The target is a PemK/MazF family toxin from a type II toxin-antitoxin system of Hyphomicrobiales. Its binding site combines an exposed strand, neighbouring loops and helices, and the C-terminal tail.

Target sequence: MVTSNATPNSWDVIIVPFPYSERLAEKRRPALVVSGDKLHQDGFVWIVMITGAGKPPRNGDLIIGDLASTGLPGASMVRTSKLATVEPDRILRRTGNLASGERANVSKAIQDFLAAG

The starting design is a 93-residue minibinder: GSKEMKEKLLEFSRKTVKKIAAGDFPIDWVEVIDKLKKYLKKMSKEDAEEALEVVQEMIKEVKENKKNKYWQFILLFLLAVESHIEHAVKEKQ

Modelled complex:
């Protein structure tokens, strides 16, 4: 059971093991929390991948404008196409959060994948 | 043709559900959408309606059972598949 102090907030930038499902994963990757309290209370956190801004663009990629608020060391983008769920106890640390002005674009990009129209 | 595309869509959907159920993340939504659109484009309205019925039954089963710990994510995926099929059926009128 994850306590409320261990539970991340929506829009937190976190460090998680990668691959996300692998028990003995050695790599560490940044990710963006996109889920709300209701899912967190059930013991799951939904995340999207954060990766370097120099990678070839894909639909749903969003360059991070306010890098300082995220605590990330270099130019980065949110890759909203890469959605996963992780258990909160897999979160190694928080580095910051996505600036509030950038959140709606992330939500819209995810919504665009999930609903045709 | 069309029946083959229906079976490919359903097989892809079942395989993706198995992937989620095994905790094999992330799901690549660019890849998912590209495949769904490719299969649906070549599918007749009738076959798309049949695919929709199968996906809707999968959704019902997930809602009633909730056995796998990732059932919410499975439901999210299947609802997205349903939405894309519904859109394609409407466009084929």
């Amino acid at each position: 059971m994850v306590t409320s102090n261990a539970t991340p907030n929506s829009w937190d930038v976190i460090i998680v093991p990668f691959p996300y499902s692998e028990r003995l994963a050695e790599k560490r990757r940044p990710a963006l929390v996109v889920s709300g309290d209701k899912l967190h209370q059930d013991g799951f956190v939904w995340i999207v991948m954060i990766t370097g801004a120099g990678k070839p663009p894909r639909n749903g990629d969003l360059i991070i404008g306010d890098l300082a608020s995220t605590g990330l060391p270099g130019a980065s983008m949110v890759r909203t196409s890469k959605l996963a769920t992780v258990e909160p106890d897999r979160i190694l640390r928080r580095t910051g959060n996505l600036a509030s002005g950038e959140r709606a674009n992330v939500s819209k990009a995810i919504q665009d994948f999930l609903a045709a129209g | 043709g069309s029946k083959e595309m229906k079976e490919k869509l359903l097989e892809f959907s079942r395989k993706t559900v198995k992937k989620i159920a095994a905790g094999d993340f992330p799901i690549d939504w660019v890849e998912v959408i590209d495949k769904l659109k490719k299969y649906l484009k070549k599918m007749s309205k009738e076959d798309a309606e049949e695919a929709l019925e199968v996906v809707q039954e999968m959704i019902k089963e997930v809602k009633e059972n909730k056995k796998n710990k990732y059932w919410q994510f499975i439901l999210l995926f299947l609802l997205a598949v349903e939405s894309h099929i519904e859109h394609a059926v409407k466009e084929k009128q």

A short binder strand runs along target Lys82 and Leu83, while two binder helices face Trp46, Phe113, Leu114 and the tail. All structures and binding effects described here are computed by a model, not measured. Every substitution is made in the binder, and each round builds on and is compared with the best design so far.

## Round 1: Asp28 and Leu76

The substitutions are aspartate 28 to glutamate and leucine 76 to lysine. Asp28 forms a salt bridge with target Arg58 and rests against Lys82, while Leu76 touches target Trp46 and Leu114. The pair is strongly disfavored by the calculation, and no reliable pose emerges. Lysine may bring an unwelcome charge into a hydrophobic patch, and the longer glutamate could misalign the salt bridge.

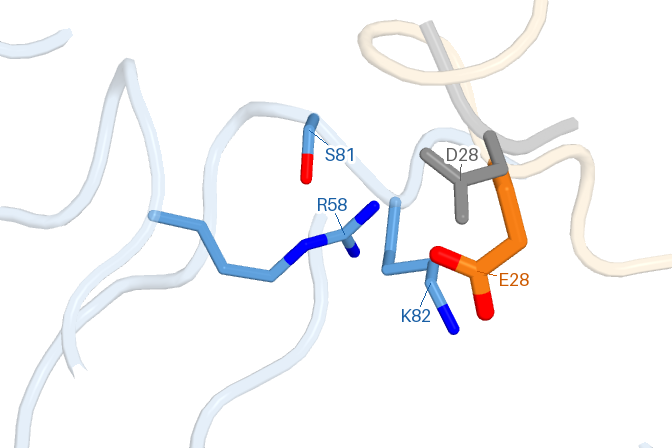
Aspartate 28 to glutamate, overlaid on the earlier pose near Arg58 and Lys82, with the old side chain gray, the new one orange and target residues blue. These views use one predicted model apiece and draw its polar contacts as dashes; the text goes by what most predictions agree on, which may be fewer bonds.

## Round 2: Ile27 and Asp28

Isoleucine 27 to phenylalanine accompanies aspartate 28 to glutamate. Ile27 shares a backbone hydrogen bond with target Leu83, next to the Asp28 salt bridge. Computed binding goes down sharply, leaving the binder's placement uncertain. Enlarging adjacent strand residues may disturb the backbone pairing.

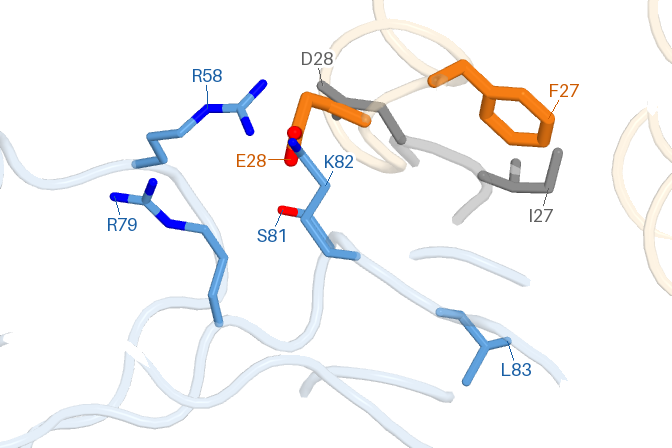
Isoleucine 27 to phenylalanine and aspartate 28 to glutamate, overlaid on the earlier pose near target Arg58, Lys82 and Leu83.

## Round 3: Lys45 and Ser83

This round combines lysine 45 to valine with serine 83 to alanine. Lys45 has no lasting target contact, whereas Ser83 hydrogen-bonds to the backbone of target Ala116. The variant scores far below the starting design and has no dependable pose. Alanine lacks the hydroxyl for that bond, although valine, a poor helix former, might also unsettle the binder.

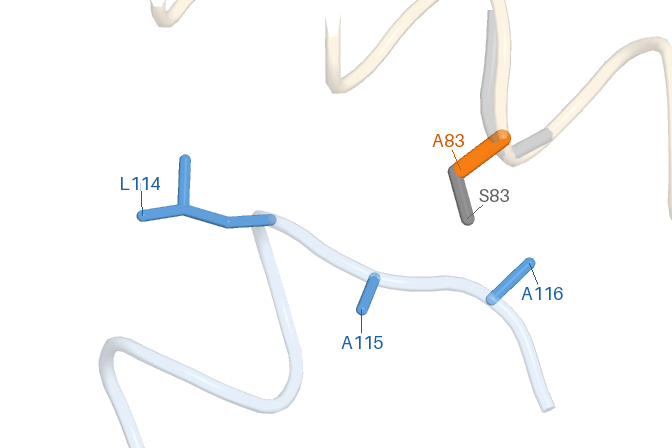
Serine 83 to alanine, overlaid on the earlier pose near target Ala115 and Ala116.

## Round 4: Asp28 and Phe73

Next come aspartate 28 to asparagine and phenylalanine 73 to valine. Asp28 pairs with target Arg58, and Phe73 lies against target Trp46, Leu83, Ala84 and Thr85. Predicted binding is much weaker, and the model cannot place the binder with confidence. Asparagine gives up the charge and valine covers less surface than a ring, so either could be responsible.

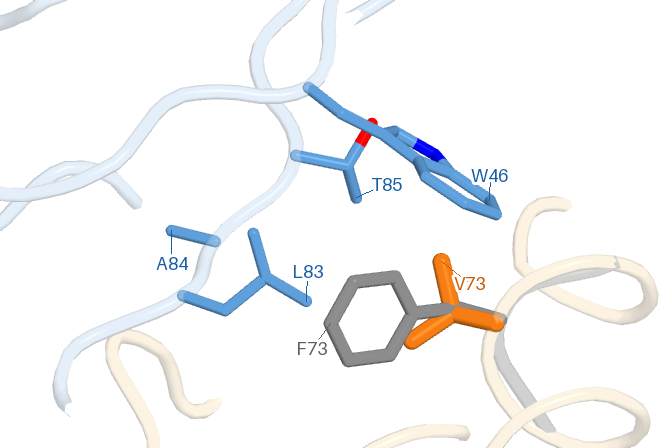
Phenylalanine 73 to valine, overlaid on the earlier pose near target Trp46, Leu83, Ala84 and Thr85.

## Round 5: Ala22 and His84

Alanine 22 to phenylalanine is paired with histidine 84 to tyrosine. Ala22 makes no persistent target contact, and His84 touches target Ala116. These substitutions are predicted to impair binding severely, and the docking becomes uncertain. Tyrosine may fit poorly beside the tail, or phenylalanine may crowd the binder's own fold.

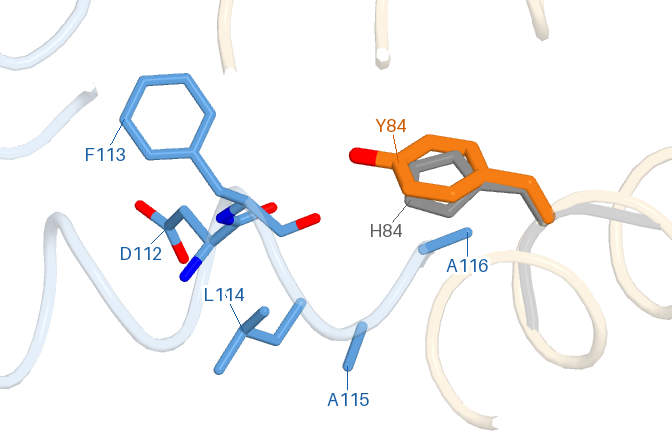
Histidine 84 to tyrosine, overlaid on the earlier pose near target Phe113, Leu114 and Ala116.

## Round 6: Tyr70 and His84

Here the substitutions are tyrosine 70 to valine and histidine 84 to phenylalanine. Tyr70 contacts target Phe44 and Thr85, while His84 meets Ala116. The calculation heavily disfavors the variant and yields no trustworthy pose. Valine probably cannot replace the aromatic contact with Phe44, and phenylalanine, like tyrosine, is larger than the histidine it replaces.

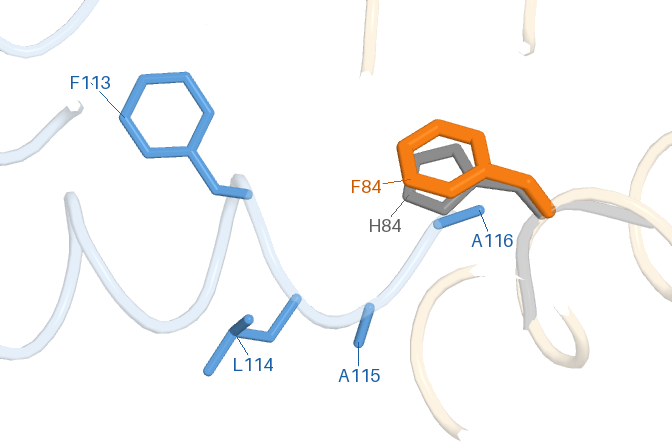
Histidine 84 to phenylalanine, overlaid on the earlier pose near target Leu114 and Ala116.

## Round 7: Phe73 and Leu76

Phenylalanine 73 to tyrosine joins leucine 76 to tryptophan. Both original residues sit against target Trp46, with Phe73 also reaching the strand and Leu76 reaching Leu114. Computed binding falls steeply, and the complex is left unresolved. An added hydroxyl and a bulky indole may overfill a closely fitted hydrophobic patch.

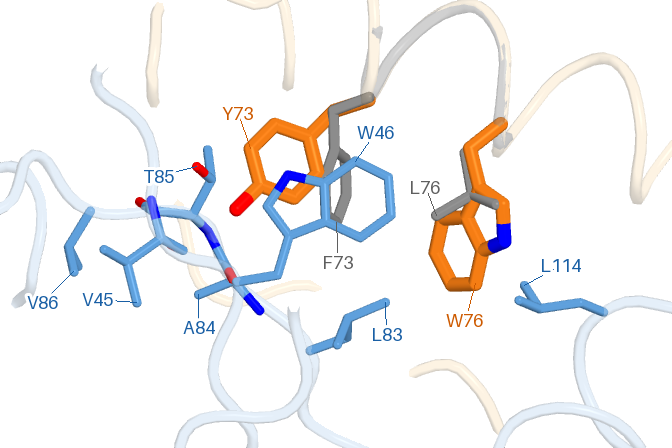
Phenylalanine 73 to tyrosine and leucine 76 to tryptophan, overlaid on the earlier pose near target Trp46, Leu83 and Leu114.

## Round 8: Phe25 and Glu49

The round makes two substitutions, phenylalanine 25 to leucine and glutamate 49 to lysine. Phe25 touches target Ala84 and Thr85, and Glu49 has no sustained target contact. Predicted binding is stronger, and both substitutions are carried forward.

Leu25 keeps the same partners, and Lys49 also stays clear of the target. Elsewhere, binder Gln72 gains contact with target Leu39, while binder Val30 loses target Asn59. The smaller leucine may let the binder settle differently, but the contacts do not clearly explain the gain or assign it to either substitution.

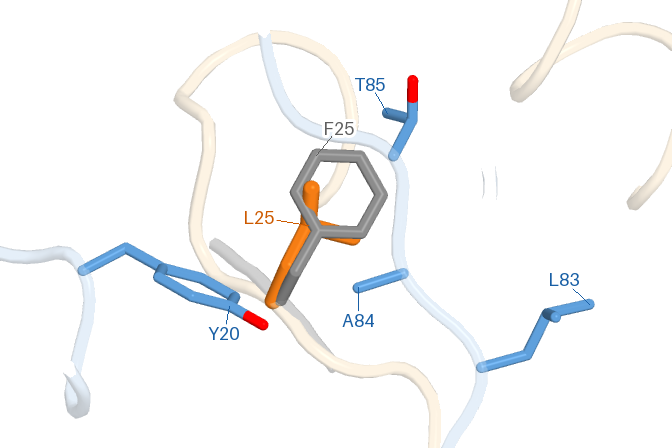
Phenylalanine 25 to leucine near target Ala84 and Thr85.

## Round 9: Leu76 and Ala80

Leucine 76 to methionine is tested with alanine 80 to glycine. Both original side chains touch target Leu114, and Leu76 also meets Trp46. The variant scores far below the best design so far, without a credible pose. Glycine removes a methyl contact and tends to loosen helices, while flexible methionine may not reproduce leucine's branched shape.

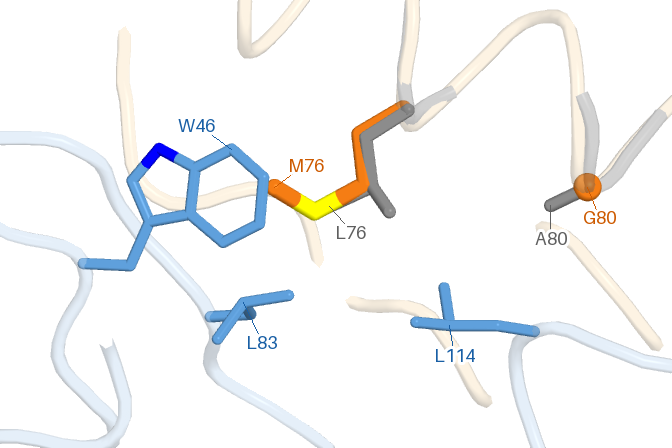
Leucine 76 to methionine and alanine 80 to glycine, overlaid on the earlier pose near target Trp46 and Leu114.

## Round 10: Ile27 and Glu31

Isoleucine 27 to valine comes with glutamate 31 to leucine. Ile27 is backbone-bonded to target Leu83, whereas Glu31 has no regular partner on the target. Binding is predicted to be much weaker, and no firm placement is found. The contacts leave this unexplained, since valine could make the same backbone bond.

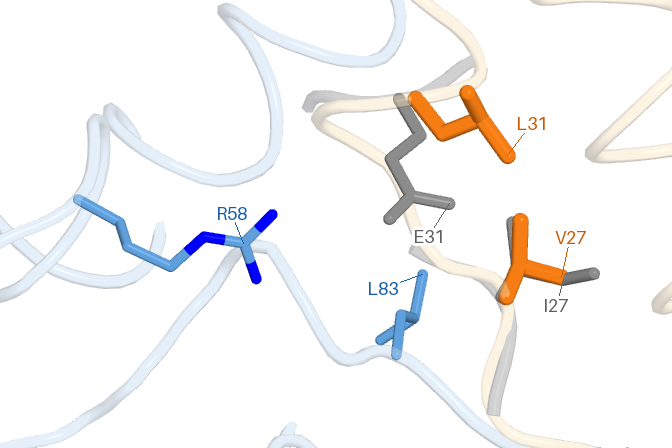
Isoleucine 27 to valine and glutamate 31 to leucine, overlaid on the earlier pose near target Arg58 and Leu83.

## Round 11: Val30 and His84

The substitutions are valine 30 to tryptophan and histidine 84 to lysine. Val30 sits against target Arg58 and Phe113, and His84 against Ala116. The calculation strongly disfavors them, giving no reliable complex. Tryptophan may be too large for valine's niche. Lysine, like the earlier replacements, may also lack the compact shape of histidine.

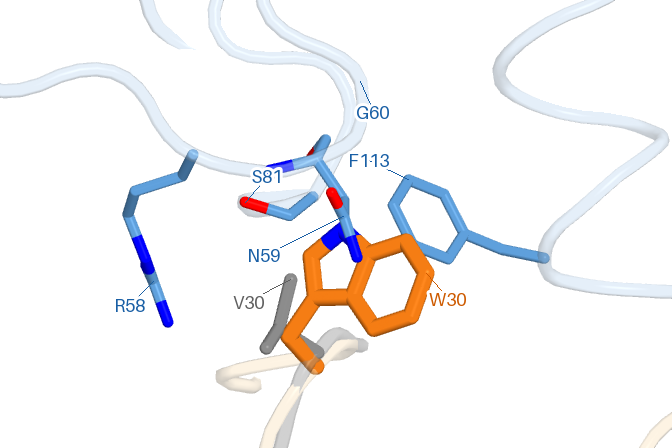
Valine 30 to tryptophan, overlaid on the earlier pose near target Arg58 and Phe113.

## Round 12: Ile33 and Leu76

Isoleucine 33 to tryptophan is combined with leucine 76 to tyrosine. Ile33 touches target Phe113, and Leu76 touches Trp46 and Leu114. Computed binding drops markedly, and the pose is uncertain. The large rings could hold the binder helices away from the target. Leu76 may need a close match in shape, although each of its replacements comes with another substitution.

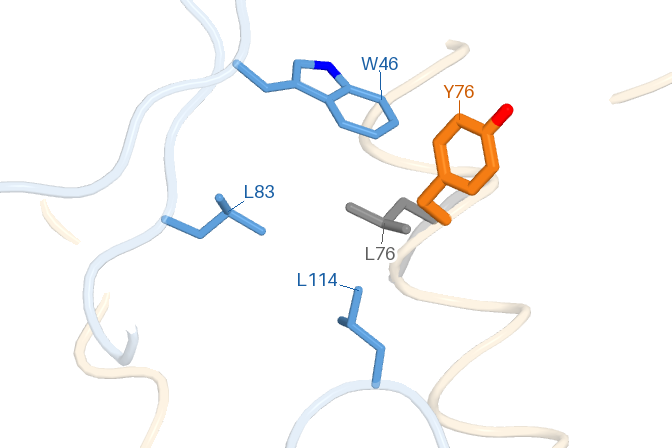
Leucine 76 to tyrosine, overlaid on the earlier pose near target Trp46 and Leu114.

## Round 13: Leu25 and Ser83

This round pairs leucine 25 to proline with serine 83 to valine. Leu25 contacts target Ala84 and Thr85, and Ser83 hydrogen-bonds to the Ala116 backbone. The result scores well below the best design so far.

Pro25 has no consistent target contact, and Val83 touches target Ala115 and Ala116 without the hydrogen bond. Interactions lost at both ends of the site probably outweigh this new nonpolar contact.

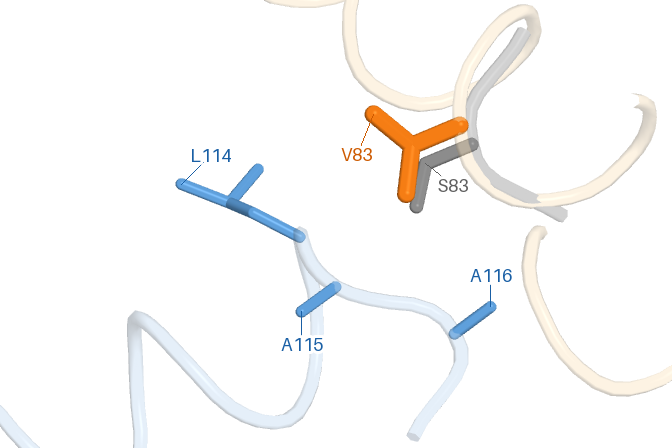
Serine 83 to valine near target Ala115 and Ala116.

## Round 14: Ile27 and Lys69

Isoleucine 27 to phenylalanine now accompanies lysine 69 to serine. Ile27 pairs through its backbone with target Leu83, while Lys69 touches target Phe44 and forms a salt bridge with Glu87. The pair is predicted to impair binding greatly, and the model settles on no clear pose. Serine cannot form the salt bridge, and phenylalanine may again crowd the strand.

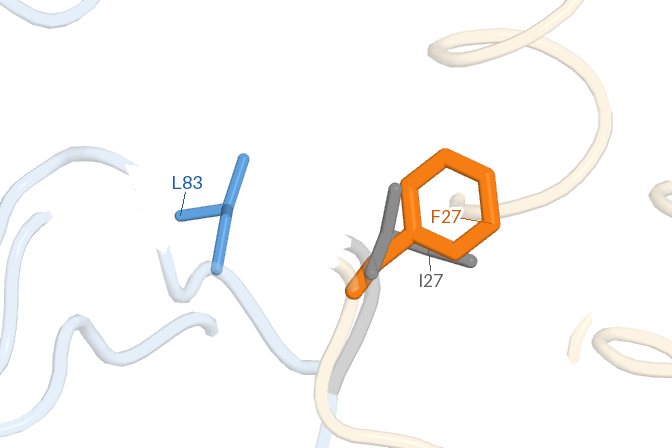
Isoleucine 27 to phenylalanine, overlaid on the earlier pose near target Leu83.

## Round 15: Pro26 and Trp29

Proline 26 to glycine is made alongside tryptophan 29 to leucine. Pro26 contacts target Tyr20, Lys82, Leu83 and Ala84. Trp29 shares a backbone hydrogen bond with target Ser81 and lies against Ser81, Leu83, Phe113 and Leu114. Computed binding goes up substantially, and both substitutions are kept.

Leu29 preserves all of tryptophan's contacts, while Gly26 only grazes target Pro19, Tyr20, Leu83 and Ala84. Binder Leu25 gains a backbone hydrogen bond with target Thr85. Binder Ile27 gains one to target Tyr20, along with a contact with Leu83, though binder Tyr70 loses target Thr85. Removing proline's rigidity and tryptophan's bulk may let the strands pair more fully, but their separate contributions are unknown.

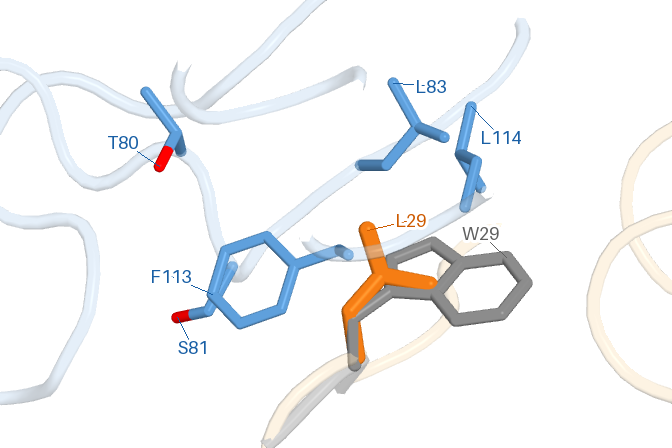
Tryptophan 29 to leucine near target Ser81, Leu83, Phe113 and Leu114.

## Round 16: Ile27 and Ile33

The substitutions are isoleucine 27 to leucine and isoleucine 33 to methionine. Ile27 now hydrogen-bonds through its backbone to target Tyr20 and Leu83 and rests against the latter, while Ile33 touches target Phe113. Predicted binding is essentially unchanged, and neither substitution is retained.

Leu27 keeps only the backbone bond to Leu83, and Met33 still meets Phe113. Nonpolar side chains of similar size appear tolerable here, perhaps because the strand pairing survives.

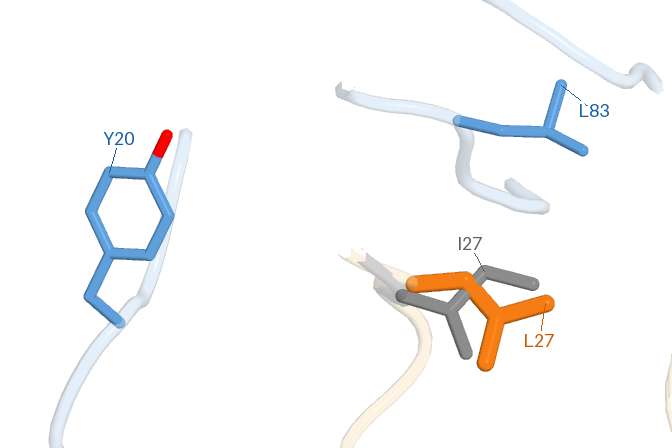
Isoleucine 27 to leucine near target Tyr20 and Leu83.

## Round 17: Val30 and Ser83

Valine 30 to phenylalanine is tried with serine 83 to valine. Val30 contacts target Arg58, Ser81 and Phe113, and Ser83 hydrogen-bonds to the Ala116 backbone. The variant is strongly disfavored by the calculation and lacks a dependable pose. Phenylalanine, like tryptophan, may overfill position 30, while valine again removes the hydroxyl that holds the tail.

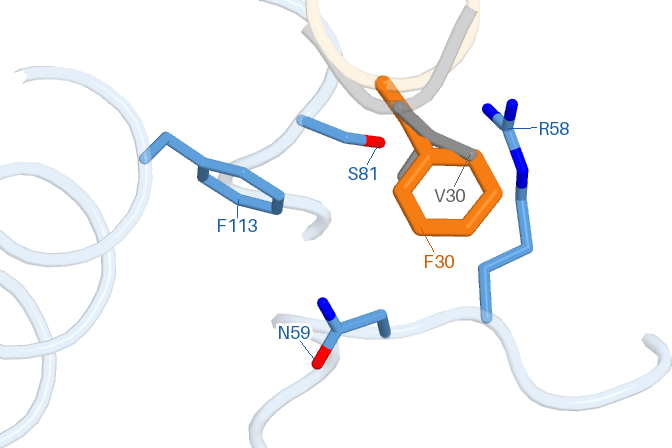
Valine 30 to phenylalanine, overlaid on the earlier pose near target Arg58, Ser81 and Phe113.

## The resulting design and what the target asks of a binder

The best design overall comes from round 15 and carries phenylalanine 25 to leucine, proline 26 to glycine, tryptophan 29 to leucine and glutamate 49 to lysine. Its predicted binding is much stronger than that of the starting design, and its interface is modelled with confidence.

Final sequence: GSKEMKEKLLEFSRKTVKKIAAGDLGIDLVEVIDKLKKYLKKMSKEDAKEALEVVQEMIKEVKENKKNKYWQFILLFLLAVESHIEHAVKEKQ

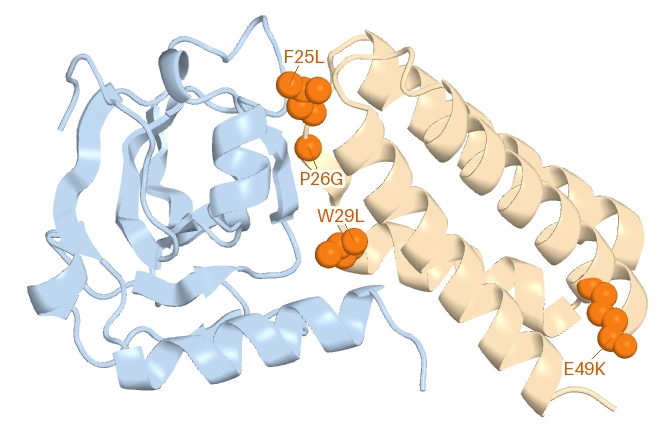
The whole final complex, with the target pale blue, the binder pale orange and side chains that differ from the start as orange spheres.

Because substitutions come in pairs, preferences at single positions remain inferences. The predictions favor a binder whose backbone bonds to target Thr85, Leu83 and Ser81 through positions 25, 27 and 29. Leucine at 25 and 29, glycine at 26, and isoleucine or leucine at 27 suit this arrangement. The hydrophobic surface of target Trp46, Leu83, Phe113 and Leu114 is best served by binder Leu29, Phe73, Leu76 and Ala80, with compact valine at 30 and isoleucine or methionine at 33.

Around this core, the predictions favor keeping the polar partnerships of binder Asp28 with target Arg58 and Lys82, Lys69 and Tyr70 with target Glu87, and Gln72 with target Asp42. At the tail, binder Ser83 supplies a hydroxyl to the Ala116 backbone, with His84 and His87 alongside. The calculation argues against designs that put large rings at 27, 30, 33 or 76, bring charge into the hydrophobic patch, place proline at 25 or glycine at 80, alter Phe73 or His84, or give up the salt bridges or the Ser83 hydrogen bond.